# Substitutions in a minibinder against a Pseudomonas DUF7683 protein

Our target was a DUF7683 domain-containing protein from Pseudomonas.

Target sequence: MSFLIMGFEKGKDELVYEHEINLSVQDLMPVMKWSEITDCIGADFPISSAQAEEISDLALVSFPAGLNLYLSSCE

Starting minibinder sequence: SMKFLTTKPTEDRKYRLDFGSSGLVVETPDKDEAVRIIRDNLSDLVSPEKLNKIIAKAISAIEDGDEVRFRIQ

This is the structural model for those sequences.
């Protein structure tokens, strides 16, 4: 299971950024406050500025400013 | 272009369903109506199995106070 950060332009719902992050579900559960591993599948999750900063620090990836960011899981 | 469904609870505990830039946004206090609206809008776009998973996840997340988004295409 791998994870993506997806960035959408505000007001357009247009995908303009997509980057795989090298983190496990165990790394992400405390950031996302998921109670079970299966909570991470089947939907994309909006991430706050604070969550984005935590994920950026953990994954060592900088995210573009000014986008609506979502965390997605994929196989 | 990519199509989405974004679901979240409102402050007054309604089911808010946002089908993206195509313009449909609906709020309803009735779970059965929310399910029907999701089904009516997505039945031609996703498989029945995926639709059932989207509905289950959306309703559970709203009742837990959470926003989630589903990629439709």
């Amino acid at each position: 299971m791998s994870f993506l950060i997806m960035g959408f332009e505000k007001g357009k719902d247009e995908l303009v950024y997509e980057h795989e992050i090298n983190l496990s579900v165990q790394d992400l559960m405390p950031v996302m406050k998921w109670s079970e591993i299966t909570d991470c599948i089947g939907a994309d999750f909006p991430i706050s500025s604070a969550q984005a900063e935590e994920i950026s620090d953990l994954a060592l990836v900088s995210f573009p400013a000014g986008l609506n960011l979502y965390l997605s899981s994929c196989e | 272009s990519m199509k989405f469904l974004t679901t979240k609870p409102t402050e007054d505990r309604k089911y808010r369903l946002d089908f993206g830039s195509s313009g449909l946004v609906v709020e309803t206090p009735d779970k059965d109506e929310a399910v029907r609206i999701i089904r009516d809008n997505l039945s031609d776009l996703v498989s029945p199995e995926k639709l059932n998973k989207i509905i289950a996840k959306a309703i559970s997340a709203i009742e837990d106070g959470d926003e989630v988004r589903f990629r439709i295409q």

Every structure and every change in binding that follows was predicted by a computer model, and none was measured.

## D64K

The first candidate carried D64K, and it ranked far higher than the starting design. D64, in the binder's second helix, had made no lasting contact with the target. The lysine formed salt bridges with the target's E36 and D39. Elsewhere, binder R69 came to rest against target F8 and gave up a hydrogen bond to target Y70, while binder F70 lost touch with target G42.

Consider the charges here. A short, negative side chain near an acidic patch became a long, positive one that could reach it, which probably explained the gain. This candidate became the parent sequence, the one on which further substitutions were made.

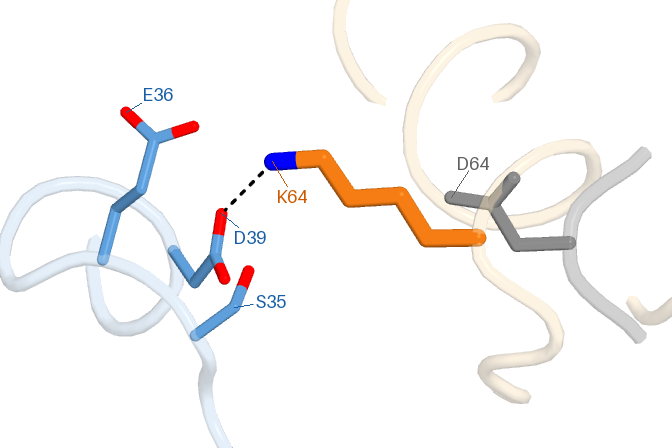
Here is D64K near target S35, E36 and D39, with the old side chain in gray, the new one in orange and the target's residues in blue. The close-ups each come from a single predicted structure, whose polar contacts are dashed; the discussion ignores those that don't recur across predictions.

## M2I

With M2I, predicted affinity fell sharply. M2 sat in a binder loop without any steady hold on the target, yet with isoleucine there the binder could no longer be placed with confidence. Isoleucine branches close to the backbone and is less adaptable than methionine, but the contacts did not explain this result. The parent sequence kept M2.

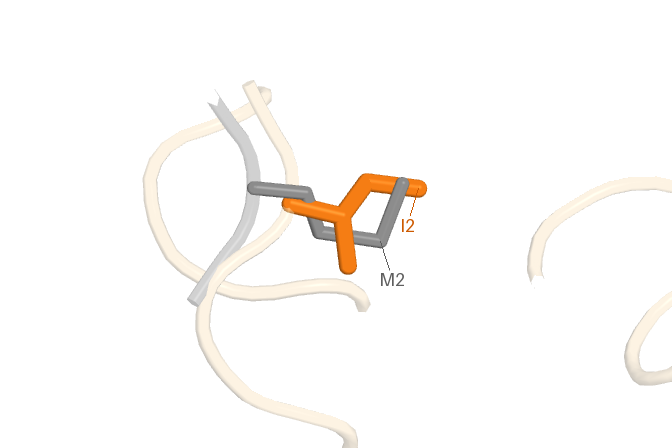
M2I is laid onto the earlier design's pose, with no target residue close enough to be drawn.

## R69K

Next came R69K, which ranked lower than the parent sequence. From the binder's fourth strand, R69 lay against target F8 and Y70, formed a salt bridge with D13 and made a backbone-to-backbone hydrogen bond with D44. Lysine preserved all of that.

So we have to look farther away. Binder K64 lost its salt bridges to target E36 and D39, and binder D18 came close to the like-charged target D13. Binder F4 also traded target D13 for L15, and binder E67 gained a hydrogen bond to target Y70. The poorer charge pairing may have been the cost, and R69 stayed.

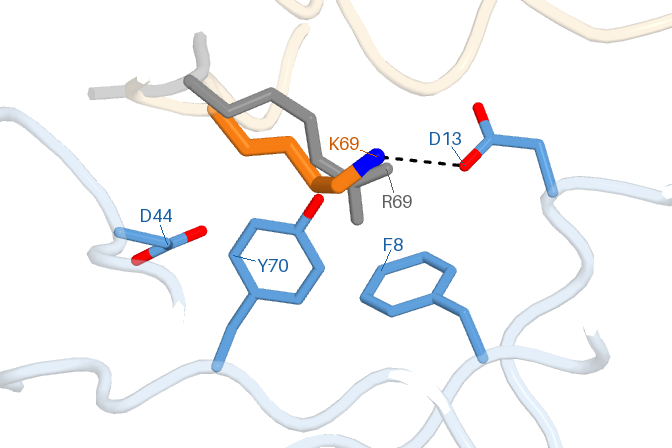
R69K is shown with target F8, D13, D44 and Y70.

## K64G

The K64G candidate ranked far worse than the parent sequence. Glycine has no side chain to offer, and the salt bridges to target E36 and D39 disappeared. Binder R69 and F70 also returned to the contacts they had made in the starting design.

Notice that glycine, like lysine, avoided the original negative charge. That was evidently not enough, which suggested that the lysine contributed an attraction of its own. K64 was retained.

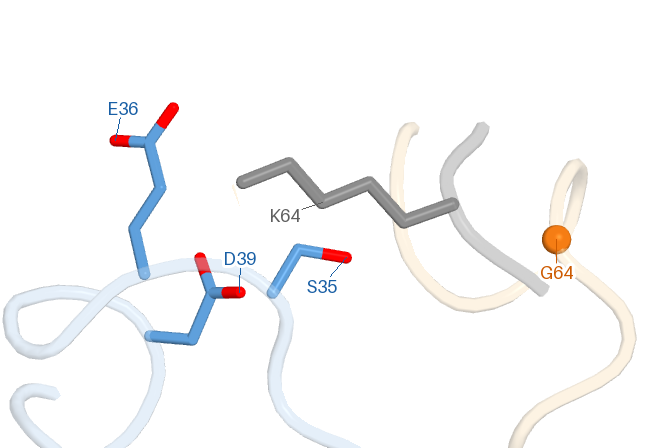
K64G appears beside target S35, E36 and D39.

## V68I and F70I

Making V68I and F70I together sent the ranking far lower. In the parent sequence, these fourth-strand residues both touched target A43, and V68 also met F45. The candidate had no reliable predicted placement, so we cannot say what the isoleucines touched. Both substitutions kept the strand hydrophobic, which hinted that shape mattered too, although neither could be blamed alone. The pair was dropped.

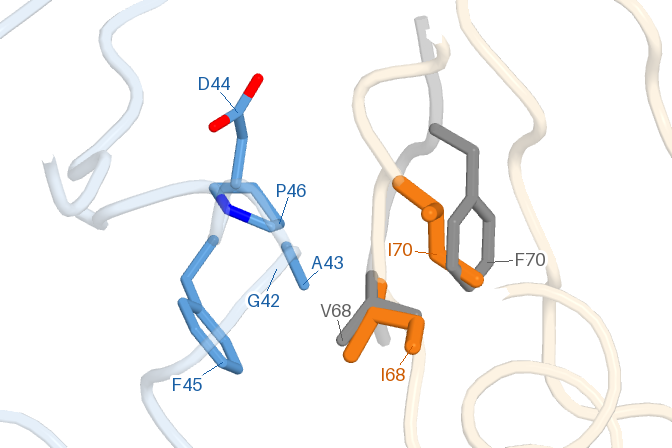
V68I and F70I are shown with target G42, A43, D44, F45 and P46.

## R13G and A61S

A candidate combining R13G and A61S ranked higher than the parent sequence. Position 13 lay in the binder's second strand and position 61 in its second helix, and neither made a steady target contact before or after.

The interface therefore offered no explanation. An effect on the binder's own fold was possible, but we cannot assign it to either substitution. Both joined K64 in the new parent sequence.

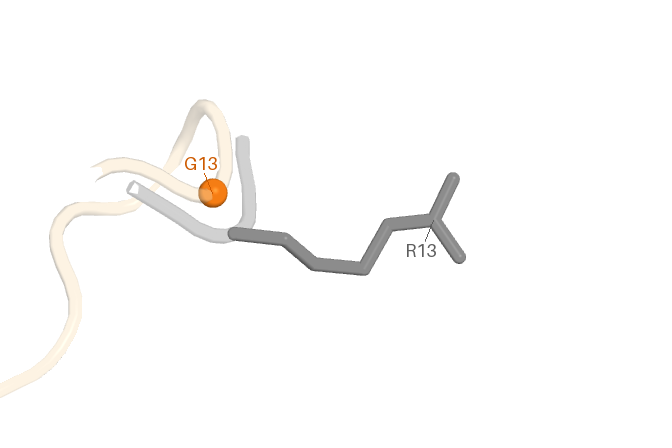
R13G is shown in close-up, with no target residue near enough to be drawn.

## V68L

V68L brought a large fall in predicted affinity. Leucine sat against target A43 and F45, just as valine had. However, binder K64 lost its salt bridge to target D39 and binder R71 lost contact with target M6, while binder F70 picked up target G42.

Leucine reaches farther than valine and is generally less at home in a strand. One reading is that it fitted this spot only by nudging the surrounding interface out of place. The parent sequence kept its valine.

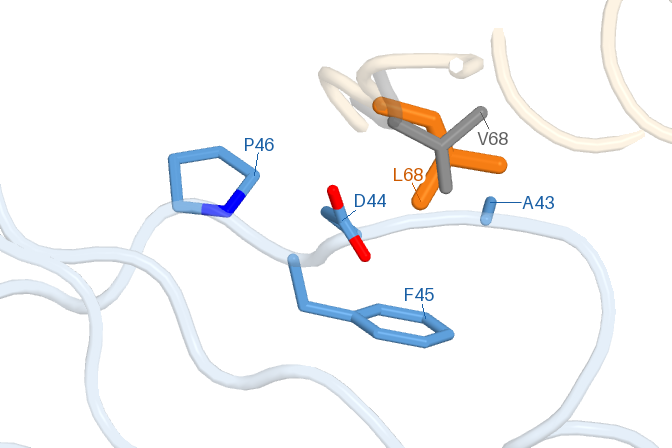
V68L is drawn with target A43, D44, F45 and P46.

## R69I and F70R

The next candidate paired R69I with F70R and ranked far lower. In the parent sequence, R69 paired with target D13, lay against F8 and Y70 and bonded to the backbone of D44, while binder F70 rested on target A43. No trustworthy complex emerged for the candidate.

Isoleucine could not have supplied the salt bridge, and arginine put a charge where a nonpolar ring had been. Either change, or both, might have done the damage, and neither was carried forward.

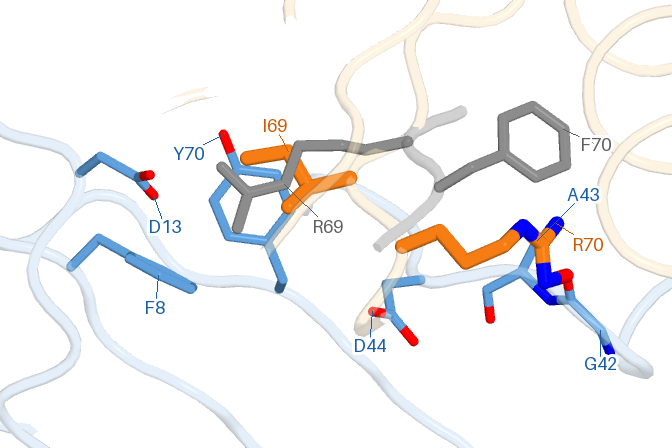
R69I and F70R appear with target F8, D13, G42, A43, D44 and Y70.

## F70W

What about F70W on its own? It ranked far worse than the parent sequence. Phenylalanine had rested against the small target residue A43, and with tryptophan the prediction gave no confident binding arrangement. Beside G42 and A43, the target's surface is largely backbone, and the larger double ring may simply have lacked room, either there or within the binder. F70 remained.

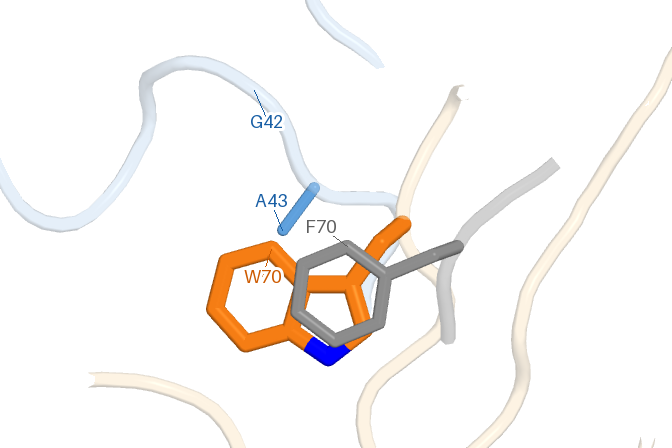
F70W is shown next to target G42 and A43.

## E67F and R71H

Predicted affinity fell steeply when E67F and R71H were made together. Both sat in the binder's fourth strand, where E67 had leaned on target P46. R71 had touched target M6, with a salt bridge to D44 and a hydrogen bond to S72.

The candidate's position on the target was too uncertain to read new contacts from it. A bulky ring had replaced an acid, and a shorter, mostly neutral side chain had replaced arginine, but their effects could not be separated. The parent sequence was unchanged.

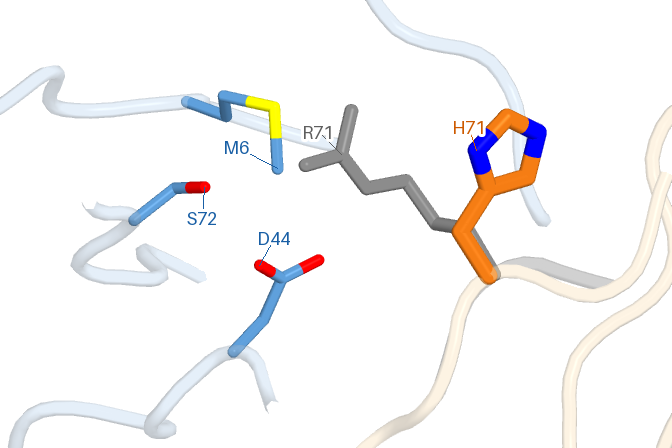
R71H is laid onto the earlier design's pose, near target M6, D44 and S72.

## D66F

With D66F, predicted affinity rose. D66 had occupied a binder loop without engaging the target in any sustained way. The phenylalanine settled against target K33, W34, D39 and F45, and binder K57 gained a hydrogen bond to the backbone of target T38.

Why might a ring suit this spot? W34 and F45 offered aromatic surface, and the long stem of K33 is nonpolar too. The substitution also removed a negative charge near target D39, which may have helped. This candidate became the parent sequence.

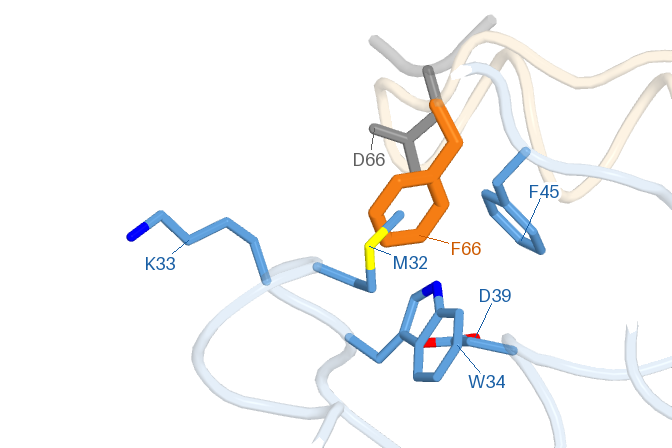
D66F is drawn with target M32, K33, W34, D39 and F45.

## F4M

F4M left the ranking about where it was. In the binder's first strand, F4 had contacted target F8 and D13, whereas methionine touched only F8. A flexible hydrophobic side chain seemed able to stand in for the ring, and the contact with D13 apparently counted for little. With no clear gain, F4 stayed in the parent sequence.

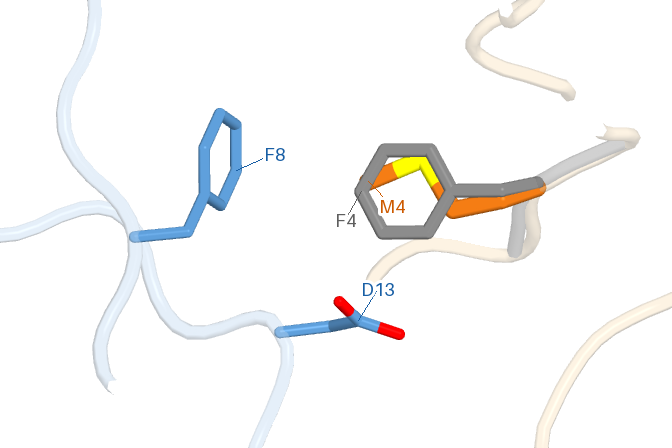
F4M appears alongside target F8 and D13.

## V68L with F66 present

V68L came up again, now in the parent sequence containing F66, and it ranked far lower. Leucine still met target A43 and F45. Binder R71 again lost target M6, and this time binder K57 lost its contact with target A43.

We thus saw the same penalty in two backgrounds, which strengthened the inference that this site suited valine's compact shape. Touching the same target residues did not guarantee an equally good fit. V68 was kept.

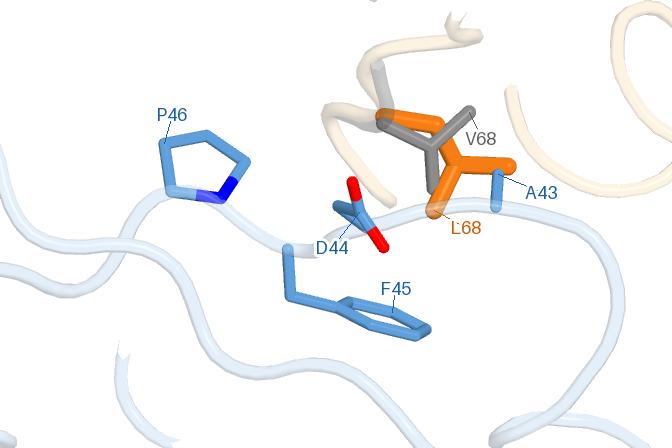
V68L is shown among target A43, D44, F45 and P46.

## R71K

The R71K candidate ranked about level with the parent sequence. Arginine had reached target M6, D44 and S72, but lysine held no steady contact at all, despite keeping the positive charge. The salt bridge and hydrogen bond had looked useful, yet they seemed to add little overall, perhaps because water competes well for such polar groups. The substitution was not adopted.

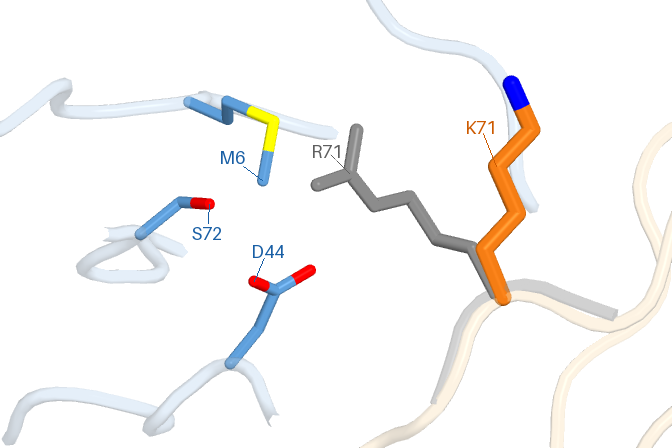
R71K is drawn near target M6, D44 and S72.

## K64Y

Under K64Y, predicted affinity fell. Lysine's salt bridges with target E36 and D39 gave way to a tyrosine that only grazed D39. Tyrosine had length and a polar tip, but no positive charge. Taken with aspartate and glycine at this position, it pointed to charge as the feature that suited this acidic patch. The parent sequence kept K64.

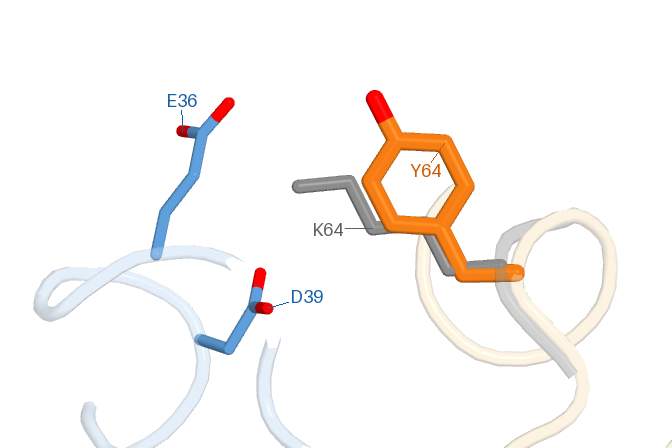
K64Y is shown beside target E36 and D39.

## R71A

R71A made essentially no difference to the ranking. Cutting the side chain back to a methyl group removed the contact with target M6, the salt bridge to D44 and the hydrogen bond to S72. R71 stayed, although neither its length nor its charge appeared necessary.

Think back to E67F and R71H. This tolerance cast more suspicion on E67F, but histidine was never tested alone and the parent sequence had since changed, so the question remained open.

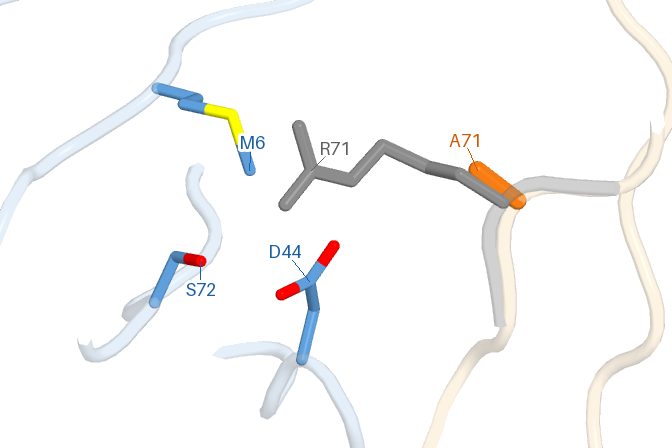
R71A appears with target M6, D44 and S72.

## M2I and F70K

Together, M2I and F70K ranked far worse than the parent sequence. Binder M2 had only brushed target F8, and binder F70 had lain against target A43. The candidate could not be positioned with any certainty.

Putting lysine into a nonpolar contact could well have been costly. Remember, though, that M2I alone had caused a large fall in an earlier parent sequence, so this result told us little about F70K itself. Both were set aside.

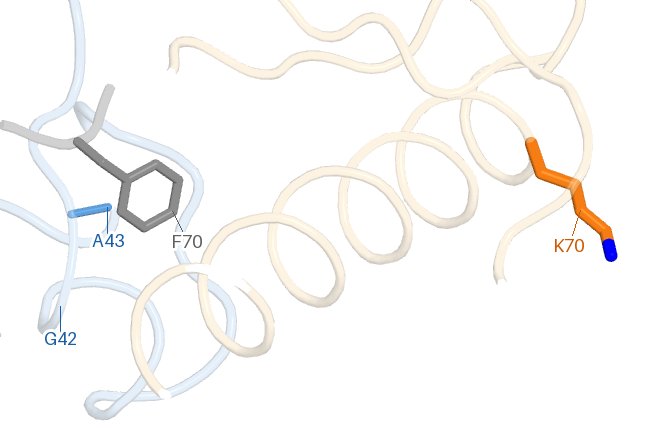
F70K is laid onto the earlier design's pose, beside target G42 and A43.

## F70Y

The candidate with F70Y ranked lower than the parent sequence. Tyrosine maintained the contact with target A43, while neighboring binder R71 lost its hydrogen bond to target S72. That loss was an unlikely explanation, since R71K and R71A had shed the same bond without penalty. More plausibly, the added hydroxyl was awkward in a snug, nonpolar space, in keeping with the result for tryptophan. F70 was retained.

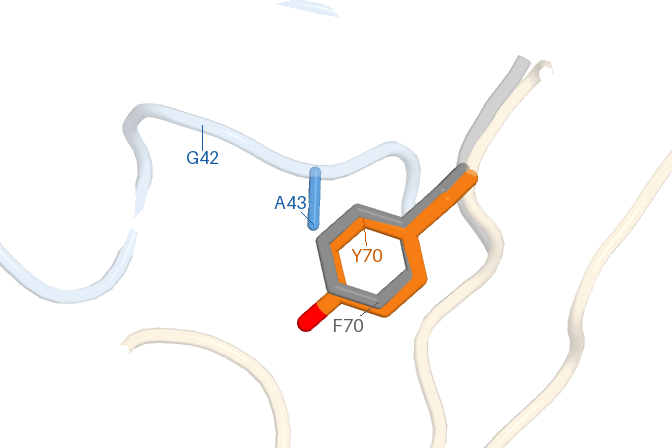
F70Y is drawn with target G42 and A43.

## The final design

The best design overall was the candidate that introduced D66F. It carried R13G, A61S, D64K and D66F, ranked far higher than the starting design, and had a confidently predicted interface.

Final sequence: SMKFLTTKPTEDGKYRLDFGSSGLVVETPDKDEAVRIIRDNLSDLVSPEKLNKIIAKAISSIEKGFEVRFRIQ

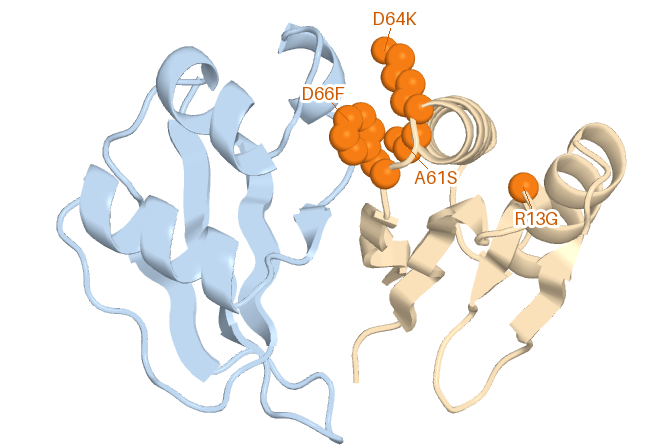
The whole final complex is shown with the target in pale blue, the binder in pale orange and the side chains that differ from the start as orange spheres.

## What the predictions favored against this target

So what should we take away? The predictions favored a binder whose fourth strand ran along target A43 to P46, with a backbone hydrogen bond to D44. On that strand they preferred a compact valine at 68 against target A43 and F45, and phenylalanine at 70 against A43. At 69 they preferred arginine, even over lysine, to pair with target D13 and lie against F8 and Y70.

Beside the strand, they favored a positive side chain at binder position 64, facing target E36 and D39, and an aromatic ring at 66, against target K33, W34, D39 and F45. Binder K57 bonded to the target backbone at T38, D39 and I41, and binder E67 touched P46, but neither was varied alone. Position 4 accepted methionine, and position 71 accepted lysine or alanine. R13G and A61S helped as a pair, for reasons the contacts did not reveal.

The predictions argued against an acidic or uncharged residue at 64, leucine at 68, a larger or more polar ring at 70, and isoleucine at 2. Overall, they favored a closely fitting strand, supported by positive charge at the target's acidic patch and a nonpolar ring at its aromatic one.